# Varying a minibinder against an Fe2+ transport protein

The starting design is a 78-residue minibinder that lays one strand and one helix against an Fe2+ transport protein.

Target sequence: MVVPLLSLLPGERGIVVDLRGGPNFRSRLYAMGLAPGAVVRVLENYPRGPLIVEVGGTRIALGKGMAARVFVRKL

Starting binder sequence: NEDEDEDEDEENGEYVAVINDKKGKFKFTFEKKVSKEFAIYTLRYLIDVFGVENVIEQLKEQGVFKKLEKYLKKVLAQ

Predicted starting complex, target first:
Amino acid sequence: MVVPLLSLLPGERGIVVDLRGGPNFRSRLYAMGLAPGAVVRVLENYPRGPLIVEVGGTRIALGKGMAARVFVRKL
Amino acid sequence: NEDEDEDEDEENGEYVAVINDKKGKFKFTFEKKVSKEFAIYTLRYLIDVFGVENVIEQLKEQGVFKKLEKYLKKVLAQ
Repeated sequence: MVVPLLSLLPGERGIVVDLRGGPNFRSRLYAMGLAPGAVVRVLENYPRGPLIVEVGGTRIALGKGMAARVFVRKL
Repeated sequence: NEDEDEDEDEENGEYVAVINDKKGKFKFTFEKKVSKEFAIYTLRYLIDVFGVENVIEQLKEQGVFKKLEKYLKKVLAQ
């Protein structure tokens, strides 16, 4: 099932399947390792703060708007 | 569909911080503006991981210290 990364709870993982945004948005996330096929684990999901994730040994804090446009297959 | 590069990406993609603990480095990037909540929570997390002096030094090296200073002060006052 493909869901927004934003919807994953702390401890959950997903495989990135799509990034839905402009070319600038996609380019920035690809550079950080959030490209199709990447495994991402949610570390923190603050209600009004960032979504903190881990991908490829790197931790990333994403604004909720960005996290809502990253789509993953929940593992 | 328009690629709303700045307006939509501004709201959705304004804030990102990359934390790379293999070398004790992080990269705090944001597209245009930074939300108060994003900045405060992310800075607190970075300080917890790297220590306040390291965080300040890296923010200055990245050229983003001035934009984040007011939020850093709030984090440190707590």

All structures and outcomes here are computed, not measured, with each mutation's effect judged from how a model rates the predicted interface.

The binder's first strand and the loop before it pair with a target strand: binder Tyr15, Ala17 and Ile19 form backbone hydrogen bonds with target Gly63, Ala61 and Arg59, respectively. Binder Val16 and Val18 rest against target Met32. From the binder's helix, Phe38, Tyr41 and Tyr45 cover a surface around target Pro50 and Ile52. Binder Asp21 and Glu31 add salt bridges to target Arg59 and Arg28.

Each variant is made from the running best, initially this design, and compared with it.

## N12D

Binder Asn12, in a loop, grazes target Gly63 and Gly65. With aspartate there, computed binding stays about the same. Asp12 only brushes target Arg69, probably too loosely for its charge to matter, and the mutation is not kept.

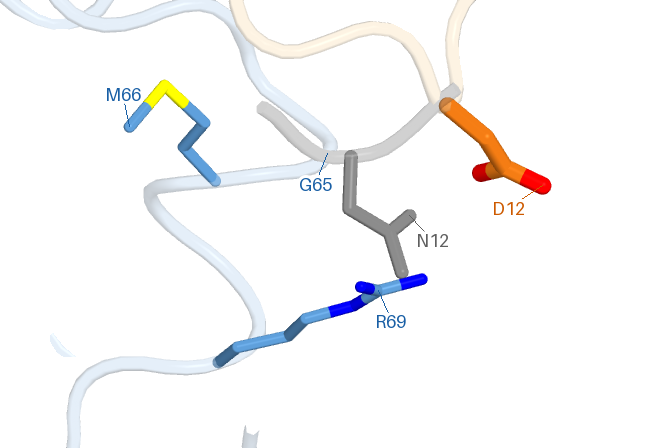
N12D near target Gly65, Met66 and Arg69, with the old side chain gray, the new one orange and target residues blue. These views use one predicted model apiece and draw its polar contacts as dashes; the description keeps to bonds found in a majority of the models.

## G13Q, Y15H and T42F

In the binder's loop, Gly13 skims target Met66 and Tyr15 bonds to target Gly63, while helix residue Thr42 lightly touches target Pro50 and Ala61. The model finds the variant about as likely to bind. Gln13 adds backbone bonds to target Gly65 and Met66, His15 retains the existing bond, and Phe42 meets target Ala61. These extra contacts bring no evident advantage, so the start remains the running best.

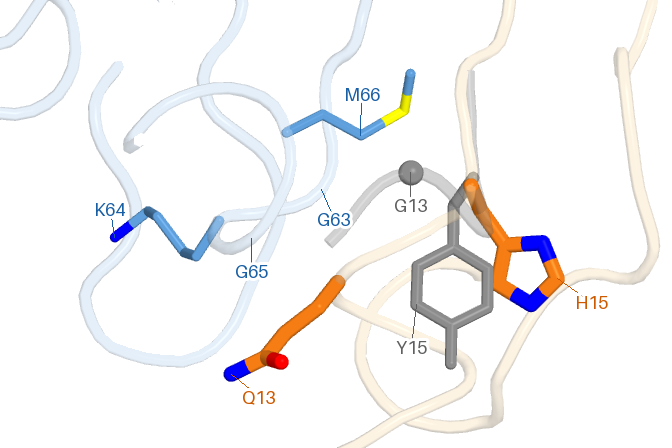
Y15H and G13Q beside target Gly63, Lys64, Gly65 and Met66.

## D21P

Binder Asp21, in the loop after the first strand, forms a salt bridge with target Arg59. Computed binding goes up with proline, and this becomes the running best. Pro21 lies against that arginine, while binder Glu14 gains contacts with target Met66 and Arg69. Proline restricts the backbone and may steady the end of the strand.

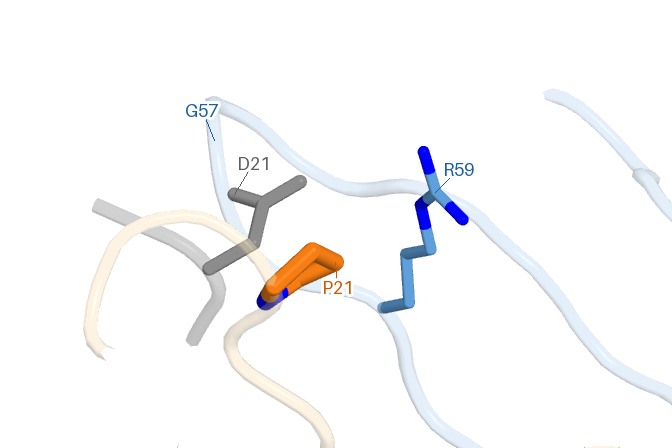
D21P beside target Gly57 and Arg59.

## E14G and A17Y

Binder loop residue Glu14 now pairs with target Arg28 and Arg69 and touches Met66; strand residue Ala17 bonds to target Ala61. By the model, this variant is less likely to bind, and it is dropped. Gly14 has no lasting contact, and Tyr17 trades the backbone bond for packing against target Met32 and Ile60. Lost charge pairing or added bulk in the strand could be responsible.

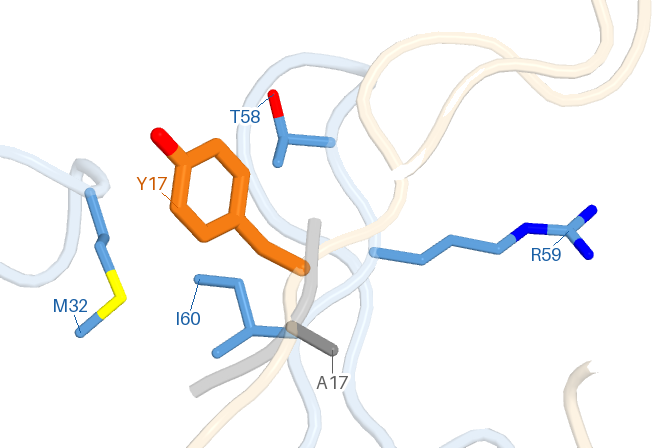
A17Y near target Met32, Arg59 and Ile60, with the old binder laid onto the new pose.

## E14H, I19N and E37W

Binder Glu14 holds its two salt bridges, Ile19 both bonds to and lies against target Arg59, and helix residue Glu37 touches target Arg48. Together the mutations lower computed binding. The binder shifts: His14 bonds to target Gly63, Asn19 merely grazes target Gly57 and Thr58, and Trp37 stays on target Arg48. Disturbed strand pairing is a plausible cause.

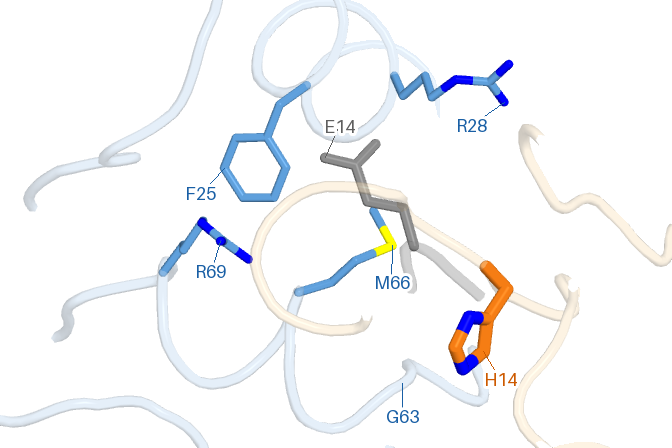
E14H among target Phe25, Arg28, Gly63, Met66 and Arg69.

## E11R and F38M

Binder loop residue Glu11 has no stable partner, whereas Phe38 covers target Pro50, Ala61, Leu62 and Gly63. Predicted binding hardly moves. Arg11 is also unengaged, and Met38 reaches target Gly49, Pro50 and Gly63. Flexible, nonpolar methionine may substitute adequately for the ring.

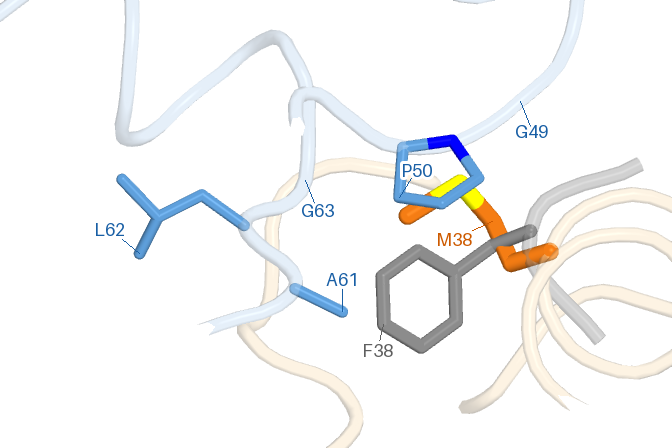
F38M against target Gly49, Pro50 and Ala61 through Gly63.

## V16L

Val16, on the binder's first strand, sits against target Met32 and Leu62. Leucine leaves computed binding essentially unchanged. It contacts target Met32 and Met66, apparently exchanging one nonpolar contact for a comparable one.

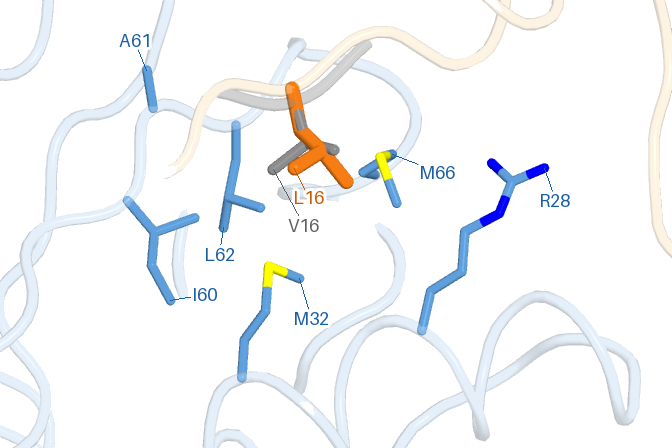
V16L near target Met32, Leu62 and Met66.

## A17E and F38W

Binder Ala17 and Phe38 both meet target Ala61, one by a backbone bond and the other by packing. The model rates this pair of mutations less likely to bind. In a shifted pose, Glu17 loses steady contact, while Trp38 lies on target Pro50 and Ala61. Two larger side chains may crowd this spot, though their effects cannot be separated.

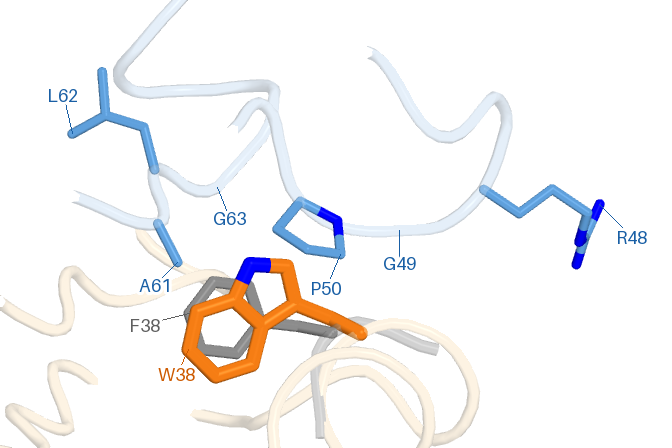
F38W near target Arg48, Pro50, Ala61 and Gly63.

## A17S, I19V and Y45H

Binder Ala17 and Ile19 pair with the target strand, and Tyr45 touches target Ile52 and hydrogen-bonds to Arg59. Computed binding goes down. The binder moves, and Ser17 and Val19 lack their predecessors' backbone bonds. His45 still reaches target Ile52 but loses the hydrogen bond. A looser hold around target Arg59 may explain the decline.

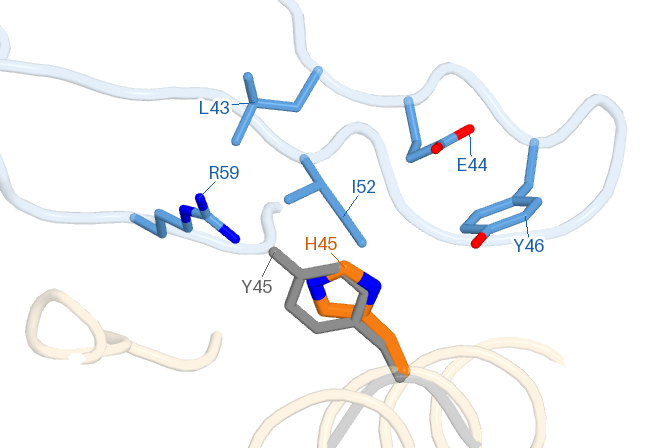
Y45H near target Glu44, Tyr46, Ile52 and Arg59.

## E14V, P21V and F38D

These mutations replace the binder's salt-bridging Glu14, its Pro21 on target Arg59, and its Phe38 over target Pro50. The variant is about as likely to bind, by the model. Val21 preserves the arginine contact, but Val14 and Asp38 make only glancing ones, and binder Val16 gains a backbone bond to target Ala61. The contacts do not readily explain why losing the ring and salt bridges costs so little.

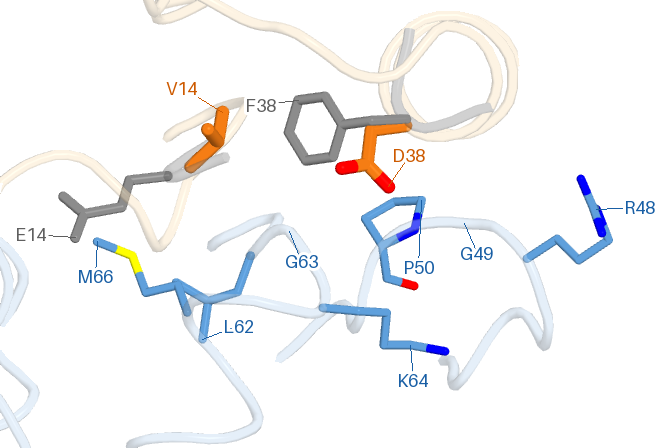
F38D and E14V with target Arg48, Pro50, Leu62, Gly63 and Met66.

## E11T and V16M

Binder Glu11 makes no steady contact, and Val16 lies on target Met32 and Leu62. Computed binding holds level. Thr11 remains free, while Met16 keeps both contacts and adds target Met66. Extra nonpolar bulk at position 16 seems to offer little.

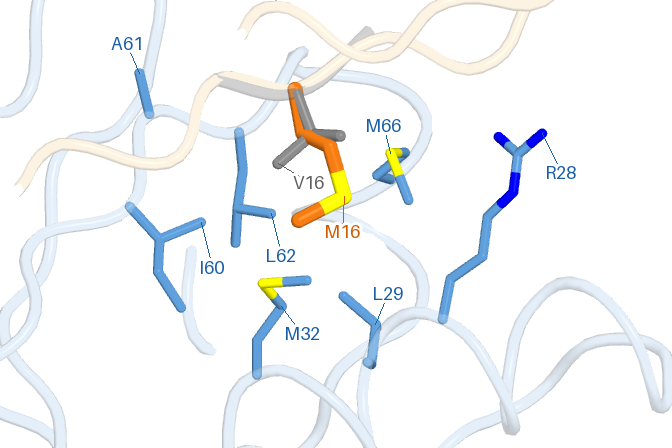
V16M among target Leu29, Met32, Leu62 and Met66.

## E14D, V18R and Y41S

Binder Glu14 bridges target Arg28 and Arg69, Val18 touches target Met32, and Tyr41 covers target Tyr46, Gly49 and Pro50. Binding becomes less likely in the model. Asp14 loses both salt bridges, Arg18 still meets the methionine, and Ser41 no longer reaches the glycine. The shorter acid, the charge beside a nonpolar residue and the missing ring could each contribute.

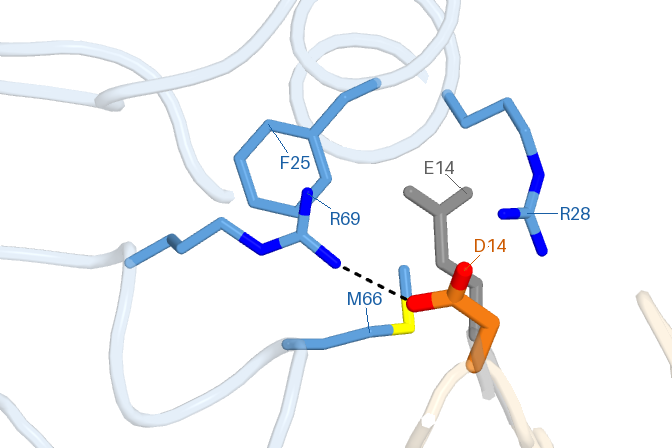
E14D near target Phe25, Arg28, Met66 and Arg69.

## V16S

Binder Val16, against target Met32 and Leu62, now becomes a small polar residue. There is no appreciable change in computed binding. Ser16 retains only the methionine contact, suggesting that this position depends little on side-chain size.

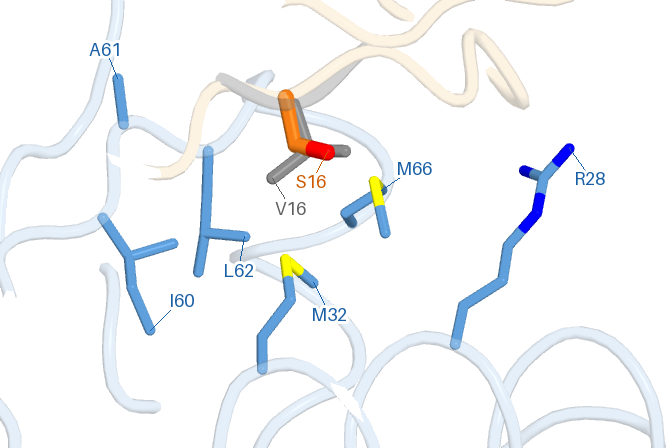
V16S near target Met32, Leu62 and Met66.

## I19D

Binder Ile19 engages target Arg59 through both a backbone bond and packing. Aspartate sends computed binding down. The pose shifts, leaving Asp19 just brushing target Thr58, with no salt bridge to the arginine. Isoleucine favors strands and offers a sizeable nonpolar surface, a combination that aspartate, asparagine and even the smaller valine may fail to match.

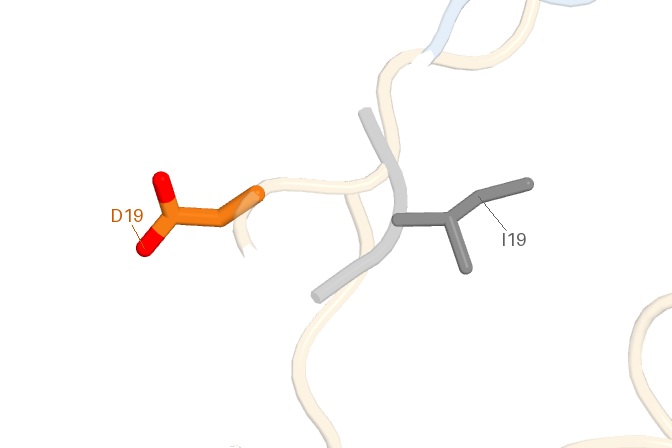
I19D with the old binder laid onto the new pose and no target residue close enough to draw.

## V16A and T29D

The running best still carries only D21P. Its Val16 contacts target Met32 and Leu62, and Thr29, on its second strand, grazes target Arg28. Computed binding rises sharply, making this variant the running best.

Ala16 keeps both contacts, while Asp29 forms a salt bridge with target Arg28 and rests on Met32. Binder Gly13 also gains backbone bonds to target Gly65 and Met66. The new charge pair is an appealing explanation, but alanine may also let the loop settle closer, and neither mutation is tested alone.

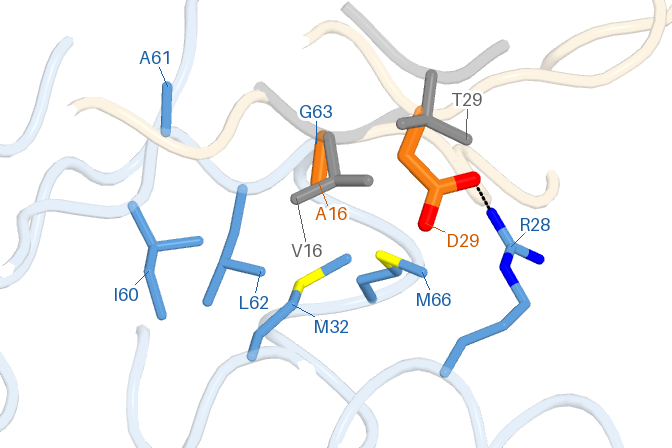
V16A and T29D with target Arg28, Met32, Leu62 and Met66.

## N12D and F38L

Binder Asn12 skims target Gly65, and Phe38 spans target Pro50 and Ala61 through Gly63. The model finds this variant far less likely to bind, and it is discarded. Asp12 gains target Phe25 and a salt bridge to Arg69, but Leu38 loses target Ala61 and Leu62, and binder Gly13 loses its backbone bonds. Both positions tolerated change earlier, so the cost may arise from this combination or from disturbing the newly bonded loop.

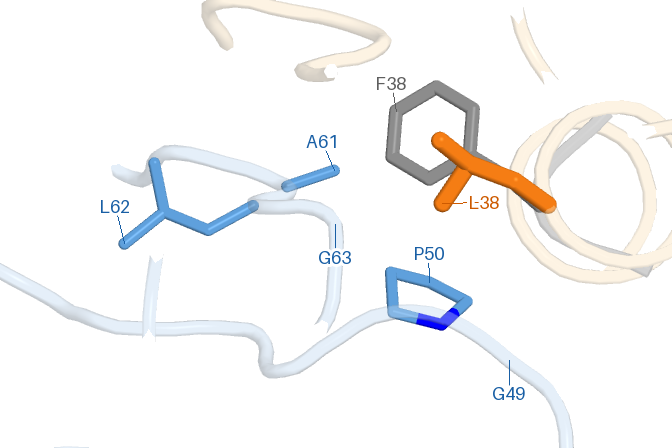
F38L beside target Gly49, Pro50 and Ala61 through Gly63.

## E31R, Y41F and V49L

Binder loop residue Glu31 now only brushes target Asn24. In the binder's helix, Tyr41 lies on target Tyr46 and Pro50, and Val49 has no steady contact. Computed binding goes up, and all three mutations join the running best. Phe41 keeps the same partners, so the hydroxyl appears dispensable. Arg31 is unengaged and Leu49 scarcely reaches target Arg59, leaving no clear explanation for the gain.

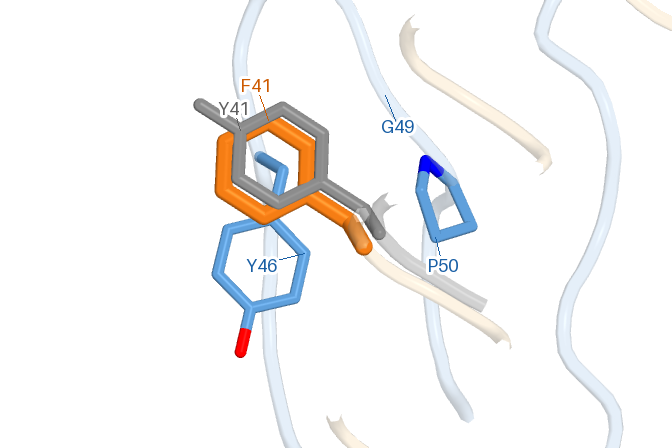
Y41F against target Tyr46, Gly49 and Pro50.

## G13D, V18E and I19Q

Binder Gly13 bonds to target Gly65 and Met66, Val18 touches target Met32, and Ile19 holds target Arg59. Computed binding falls steeply, and the running best stands. The model cannot place this variant reliably, so no new contacts can be described. Putting polar side chains at three points along the pairing segment may undermine both packing and backbone alignment.

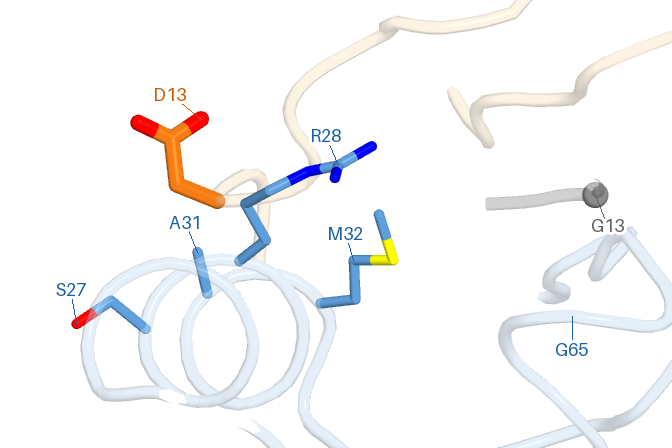
G13D near target Arg28, Met32 and Gly65, with the variant laid onto the earlier design's pose.

## The resulting design

The overall best carries V16A, D21P, T29D, E31R, Y41F and V49L. By the model, it is far more likely to bind than the start, and its interface is predicted with confidence.

Final binder sequence: NEDEDEDEDEENGEYAAVINPKKGKFKFDFRKKVSKEFAIFTLRYLIDLFGVENVIEQLKEQGVFKKLEKYLKKVLAQ

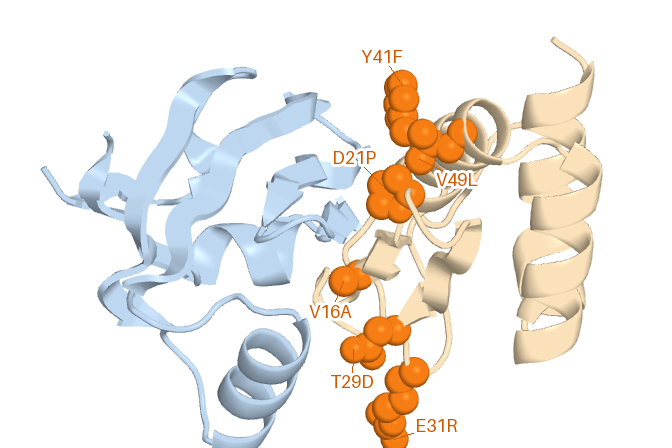
The final complex, with the target pale blue, the binder pale orange and side chains that differ from the start as orange spheres.

## What this target wants from a binder

The predictions favor an extended run of backbone pairing, from binder Gly13 on target Gly65 and Met66, through binder Tyr15 and Ala17, to Ile19 on target Arg59. They favor keeping a small alanine at position 17 and a nonpolar isoleucine at 19. Every variant altering either fares worse, although only I19D does so in isolation. Just beyond the strand, proline at 21 is preferred to aspartate, despite the lost salt bridge.

Around target Met32 and Arg28, the favored arrangement combines binder Ala16 and Val18 with an acidic Asp29. Enlarging position 16 brings no predicted benefit. Binder Glu14 and Glu37 supply further acids for target Arg69 and Arg48, though neither is shown to be essential.

On the helix, the best model uses aromatic rings at binder positions 38, 41 and 45 to cover target Tyr46, Pro50 and Ile52, with tolerance at 38 apparently depending on context. The predictions chiefly discourage bulky or polar replacements at 17, polar ones at 19 and, less certainly, charges at 18.